The target was a bacterial HEPN domain-containing protein, possibly a single domain of a larger chain. Its site was a mostly helical surface on which aromatic and aliphatic side chains lay among charged ones, bordered by loops.

Target sequence: MGDLICYQGRVKSKTLTWLELAKNDLEFAKEILENKKRPHYAAHFCHQAVEKLFKAVIQEKTNDIPLRTHNFKLLCQQAKINIPEERMKWLLSLSPHYIGTKYPEDVFKLYKQYSQRFTETLYKQTKEFFEWLKTSYLK

Starting minibinder of 67 residues: DDDDDYEIIIEFIRFLRDRRRKYGAQLKRLEKELDKDSSEEIKEAIYELRQLLEMLEFFKEELEEEA

The two are predicted to dock like this:
Amino acid sequence: MGDLICYQGRVKSKTLTWLELAKNDLEFAKEILENKKRPHYAAHFCHQAVEKLFKAVIQEKTNDIPLRTHNFKLLCQQAKINIPEERMKWLLSLSPHYIGTKYPEDVFKLYKQYSQRFTETLYKQTKEFFEWLKTSYLK
Amino acid sequence: DDDDDYEIIIEFIRFLRDRRRKYGAQLKRLEKELDKDSSEEIKEAIYELRQLLEMLEFFKEELEEEA
Repeated sequence: MGDLICYQGRVKSKTLTWLELAKNDLEFAKEILENKKRPHYAAHFCHQAVEKLFKAVIQEKTNDIPLRTHNFKLLCQQAKINIPEERMKWLLSLSPHYIGTKYPEDVFKLYKQYSQRFTETLYKQTKEFFEWLKTSYLK
Repeated sequence: DDDDDYEIIIEFIRFLRDRRRKYGAQLKRLEKELDKDSSEEIKEAIYELRQLLEMLEFFKEELEEEA
């Protein structure tokens, strides 16, 4: 009798897959910050953790396949949920932290824009939003 | 704020490698499930995990060039 069976009584099994992936990214962001090596990588995984959590919400609340997008407005629309205005402002401020380039010179420039302290604050805000979204829509 | 410590960078590269191995194992498990059940939901999770693994490889290579 595993946790997965109890969870299936509350959420869909495919939702658990997305939720596991989202939790892994959030924990990975924390581990990167604890190693203090490349905070911009941690910021990227903060973005990815929330994105995957929205995909879990989409999977749970709809019969749709989550869109392949990094656009939080589209993911909110697909999830058919309403996010309070202040939380939406924060969520959209998370968008620039996705690293979409594979050019090392661009990533190095991003690296210079991130301090450890800024990114620790971002992680805390991300974890708070993550837990709010999960509790609100996935229980 | 000098982060040119090569030993610390090399340990972080090893950390990234260990995480790639962990997610690679998760990917293999999902691929086996897809072979048994051709679910579109599993396909999307596999796509995301492959994107993650590609990004981790890019980060590792970037650090190796700077080390």

The binder met this surface with two helices. Every structure and binding outcome described here was predicted by computation, not measured. Each mutant was built on and compared with the template, the best design up to that point.

The substitution E44R reversed a charge on the binder's second helix, where the glutamate had rested against target I65 and formed a salt bridge with target R68. Following the change, the complex showed impaired predicted binding. The mutant could not be placed reliably, so repulsion from target R68 remained a conjecture.

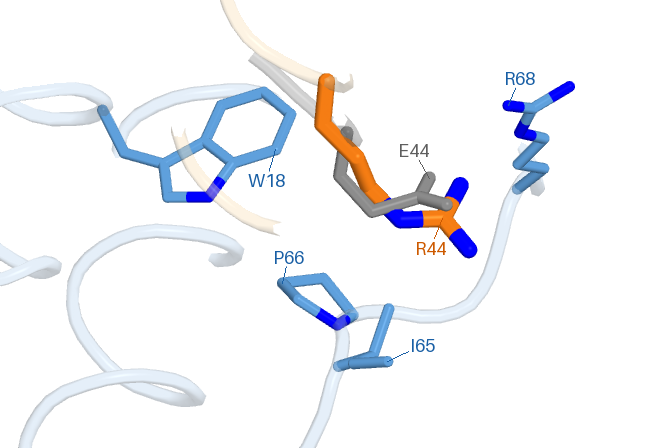
E44R near target W18, I65, P66 and R68, with the old side chain gray, the new one orange and target residues blue. Here and below, any dashes link polar atoms that lie close in one sampled model; the text counts only contacts that most of the models share.

F58Y added a hydroxyl to a second-helix ring that had lain against target K102, P104 and V107. The computed consequence for complex formation was a loss. No dependable arrangement emerged, although a polar group may have been costly to bury in this largely nonpolar patch.

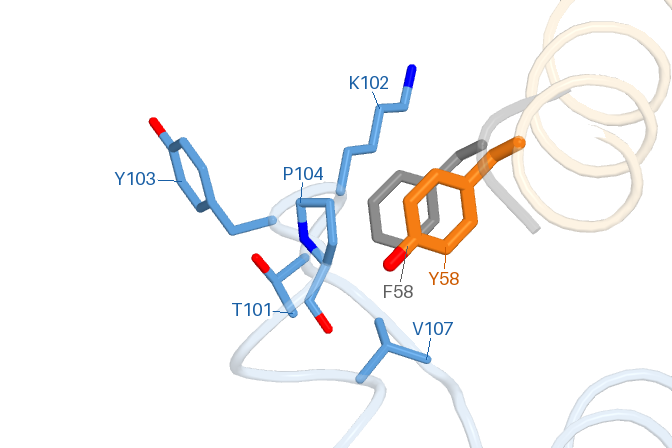
F58Y with target T101, K102, Y103, P104 and V107.

E40F placed an aromatic ring early in the second helix, where the glutamate had touched target I65. Predicted binding under this substitution was impaired. The mutant's position on the target was uncertain, leaving no contacts from which to infer a cause.

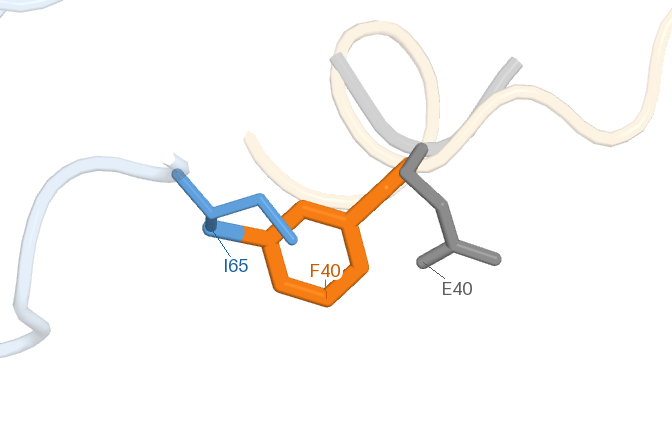
E40F beside target I65.

F59L replaced a second-helix phenylalanine that had nestled among target Y41, F45 and I99. Modelled with the target, the mutant was seemingly a stronger binder, and it became the template. The leucine met target I32, R38 and Y41, while binder M55 also reached target Y41. A smaller hydrophobic group probably let the helix settle differently.

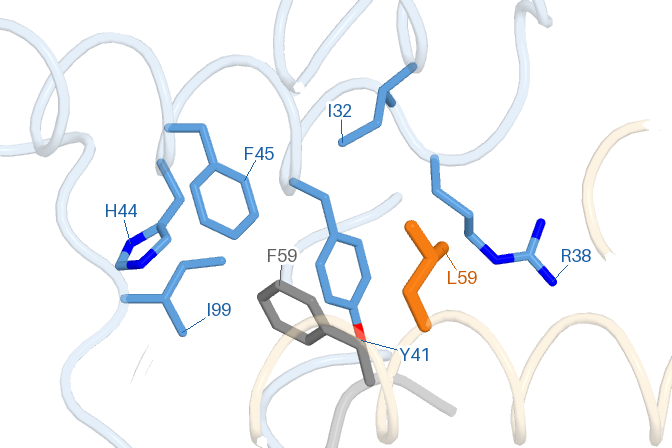
F59L among target I32, R38, Y41, H44, F45 and I99.

A45L enlarged a second-helix alanine that had only grazed target T17, W18 and L21. Its predicted effect on binding was favorable, and it was carried forward. The leucine lay against target K14, T17 and W18, apparently filling space that a methyl group had left open.

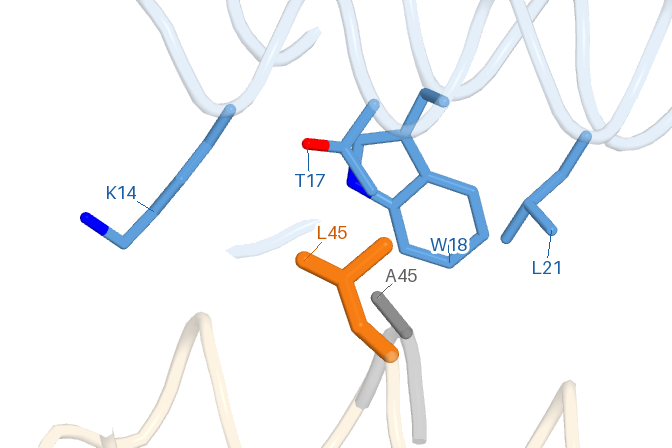
A45L with target K14, T17, W18 and L21.

E44Y exchanged the binder glutamate that adjoined target I65 and paired with target R68 for a bulky ring. This was predicted to make a far looser binder than the template. The tyrosine contacted target W18, K55, P66 and R68, with hydrogen bonds to target K55 and the backbone of target L67. However, the salt bridge disappeared and binder Y47 parted from target R68, suggesting that the ring disturbed the neighboring fit.

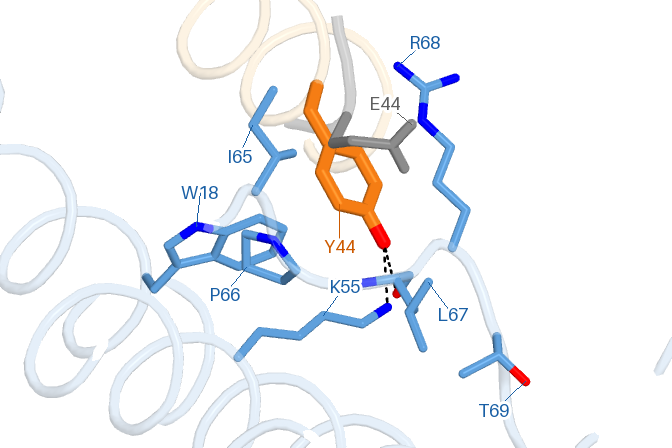
E44Y with target W18, K55 and the stretch from I65 to T69.

F15L altered a first-helix residue that had leaned on target F28 and E31. Following this substitution, the modelled complex showed improved binding, and the mutant became the template. The leucine retained only target E31, but binder K37-facing I8 gained a backbone hydrogen bond to target N35, and binder R19 one to the backbone of target N24. The smaller side chain may have allowed the helix to seat better.

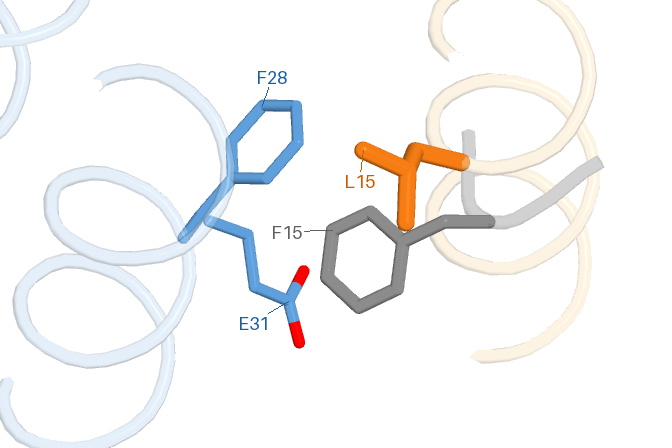
F15L beside target F28 and E31.

E44R was tried again on this template, in which the glutamate touched target W18 and I65 and bridged to target R68. The predicted consequence was a loss of binding. Arginine kept those neighbors and hydrogen-bonded to the backbone of target P66 and L67, but it approached the like charge of target K55, and binder E48 lost its salt bridge to target K52. A long cation seemed ill suited to this basic patch.

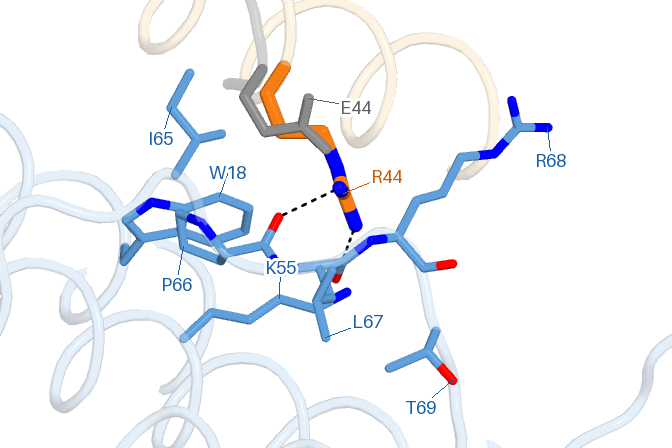
E44R among target W18, K55, I65, P66, L67 and R68.

I8K and E66D were introduced together near opposite ends of the binder chain. The isoleucine had touched target N35 and K37, and the glutamate had paired with target R38. Computed binding was improved, and both substitutions entered the template. The lysine kept a backbone hydrogen bond to target N35 and contact with target K37, while the aspartate preserved the salt bridge. These contacts did not explain the gain, and neither change could be credited alone.

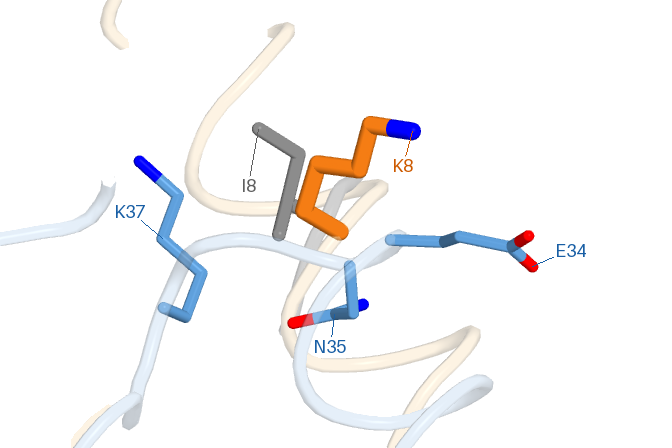
I8K with target E34, N35 and K37.

R19K was combined with the reversion D66E. The first-helix arginine had lain on target F28, paired with target E31 and hydrogen-bonded to the backbone of target N24; the aspartate had paired with target R38. In the model, this mutant seemed no different as a binder, and the template stood. The lysine lost the hydrogen bond but stayed on target F28, and both salt bridges survived, so conserving the charges may have sufficed.

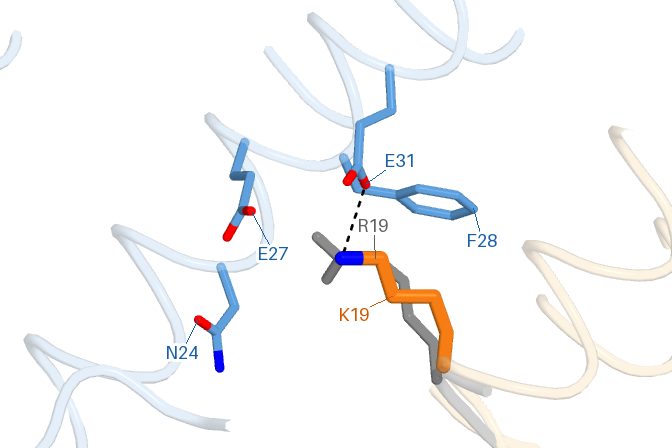
R19K near target N24, E27, F28 and E31.

I42L moved the branch point of a second-helix side chain that had touched target K14. Its computed effect on binding was essentially null, and it was not retained. Leucine made the same contact, which evidently tolerated either shape.

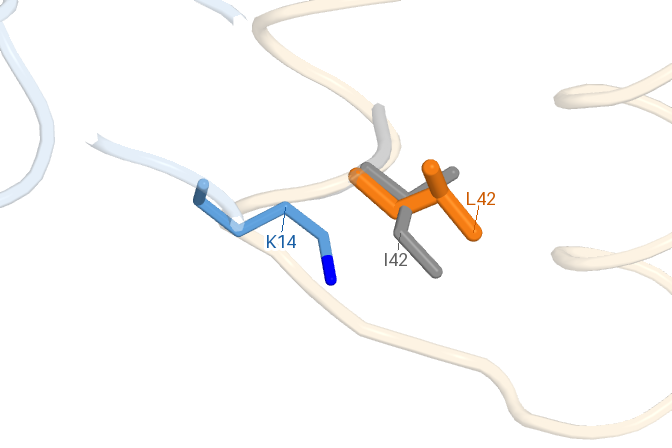
I42L beside target K14.

L56V shortened a second-helix residue that had rested on target F28. Relative to the template, the mutant was expected to be a looser binder. Valine still reached the ring, but binder D5 and K8 lost their packing against target K37, and the latter its hydrogen bond to target N35. Maintaining contact with a shorter side chain may have shifted the first helix.

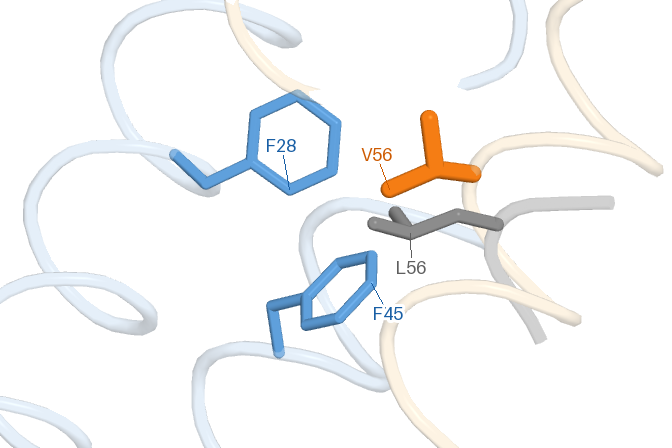
L56V with target F28 and F45.

E44T put a small, neutral residue in place of the binder glutamate that met target W18, I65 and R68. Following the change, predicted binding was about the same, and the template was kept. Threonine touched target W18 and I65 without any salt bridge. That ion pair therefore appeared dispensable, and the penalties for arginine and tyrosine more likely reflected their bulk and, for arginine, positive charge.

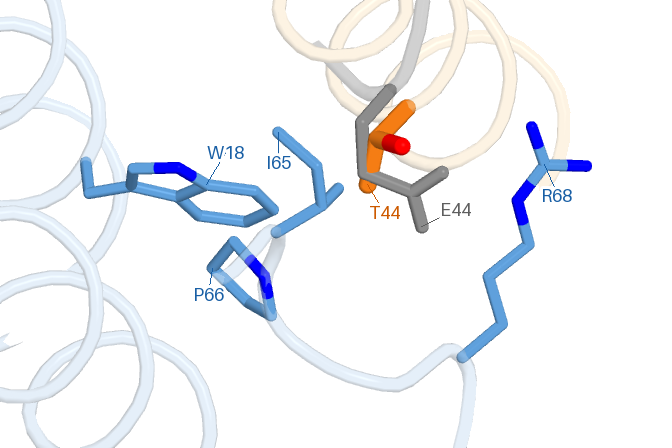
E44T near target W18, I65, P66 and R68.

L59D introduced a charge where the binder's leucine had lain against target Y41. The modelled consequence for complex formation was a large loss. Aspartate found no lasting partner, while binder L56 separated from target F28 and binder F58 from target V107. The cost of stripping water from a carboxylate probably disrupted the surrounding hydrophobic contacts.

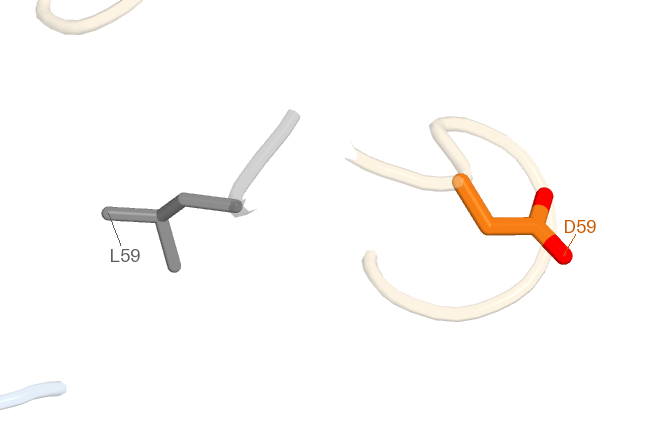
L59D, with the old binder laid onto the new pose and no target residue near enough to draw.

R19D and F58L altered both helices. The arginine had engaged target N24, F28 and E31, and the phenylalanine target T101, P104 and V107. Predicted binding under the pair was severely impaired. Aspartate remained on target F28 but faced the like charge of target E31, while leucine contacted target Y41, K102 and P104. Charge repulsion and loss of the ring were both plausible causes, and their shares could not be separated.

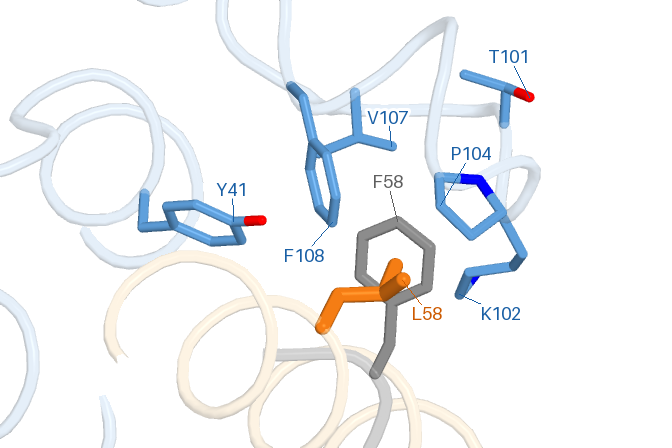
F58L among target Y41, T101, K102, P104, V107 and F108.

E48S and M55S trimmed two second-helix residues. The glutamate had lain on target W18 and, although close to target E51, bridged to target K52 and K55; the methionine had touched target H44, I99 and T101. Modelled in the complex, the mutant was seemingly a weaker binder. Binder S48 kept only target W18, and binder S55 made no persistent contact. Lost ion pairs, lost nonpolar packing or both could have been responsible.

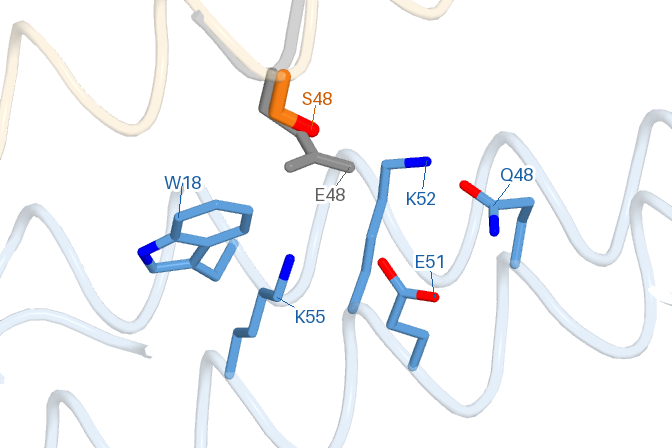
E48S with target W18, Q48, E51, K52 and K55.

The best design overall carried I8K, F15L, A45L, F59L and E66D. It was predicted to bind far better than the starting design, and its interface was modelled with confidence.

Final sequence: DDDDDYEKIIEFIRLLRDRRRKYGAQLKRLEKELDKDSSEEIKELIYELRQLLEMLEFLKEELEEDA

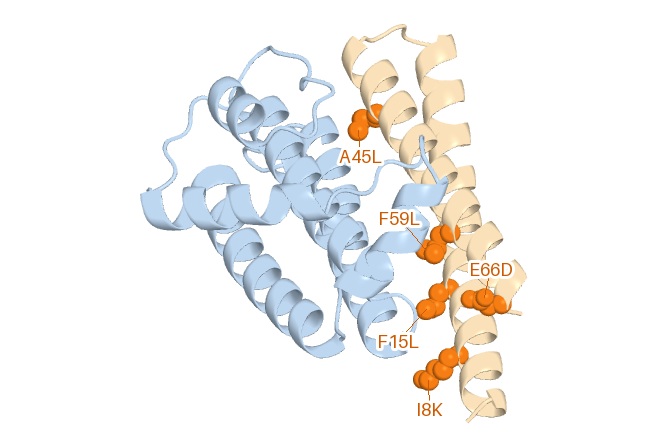
The whole final complex, with the target pale blue, the binder pale orange and side chains differing from the start as orange spheres.

The predictions favored a binder with well-fitted hydrophobic side chains along its second helix: leucine at position 45 against target T17 and W18, leucine over valine at 56 against target F28, phenylalanine over tyrosine at 58 against target P104 and V107, and leucine over phenylalanine at 59 against target Y41. Leucine was also preferred at 15 on the first helix. Around these, the favored design matched the target's charges, with a basic residue at binder position 19 for target E31, an acid at 48 for target K52 and K55, and an acid at 66 for target R38, although these positions, like binder K8 and M55, were only varied in double mutants. Binder position 44 accepted glutamate or threonine, and 42 either isoleucine or leucine. The predictions disfavored phenylalanine at 40, arginine at 44 and paired serines at 48 and 55, and most strongly tyrosine at 44, aspartate at 59 and the combination of R19D with F58L.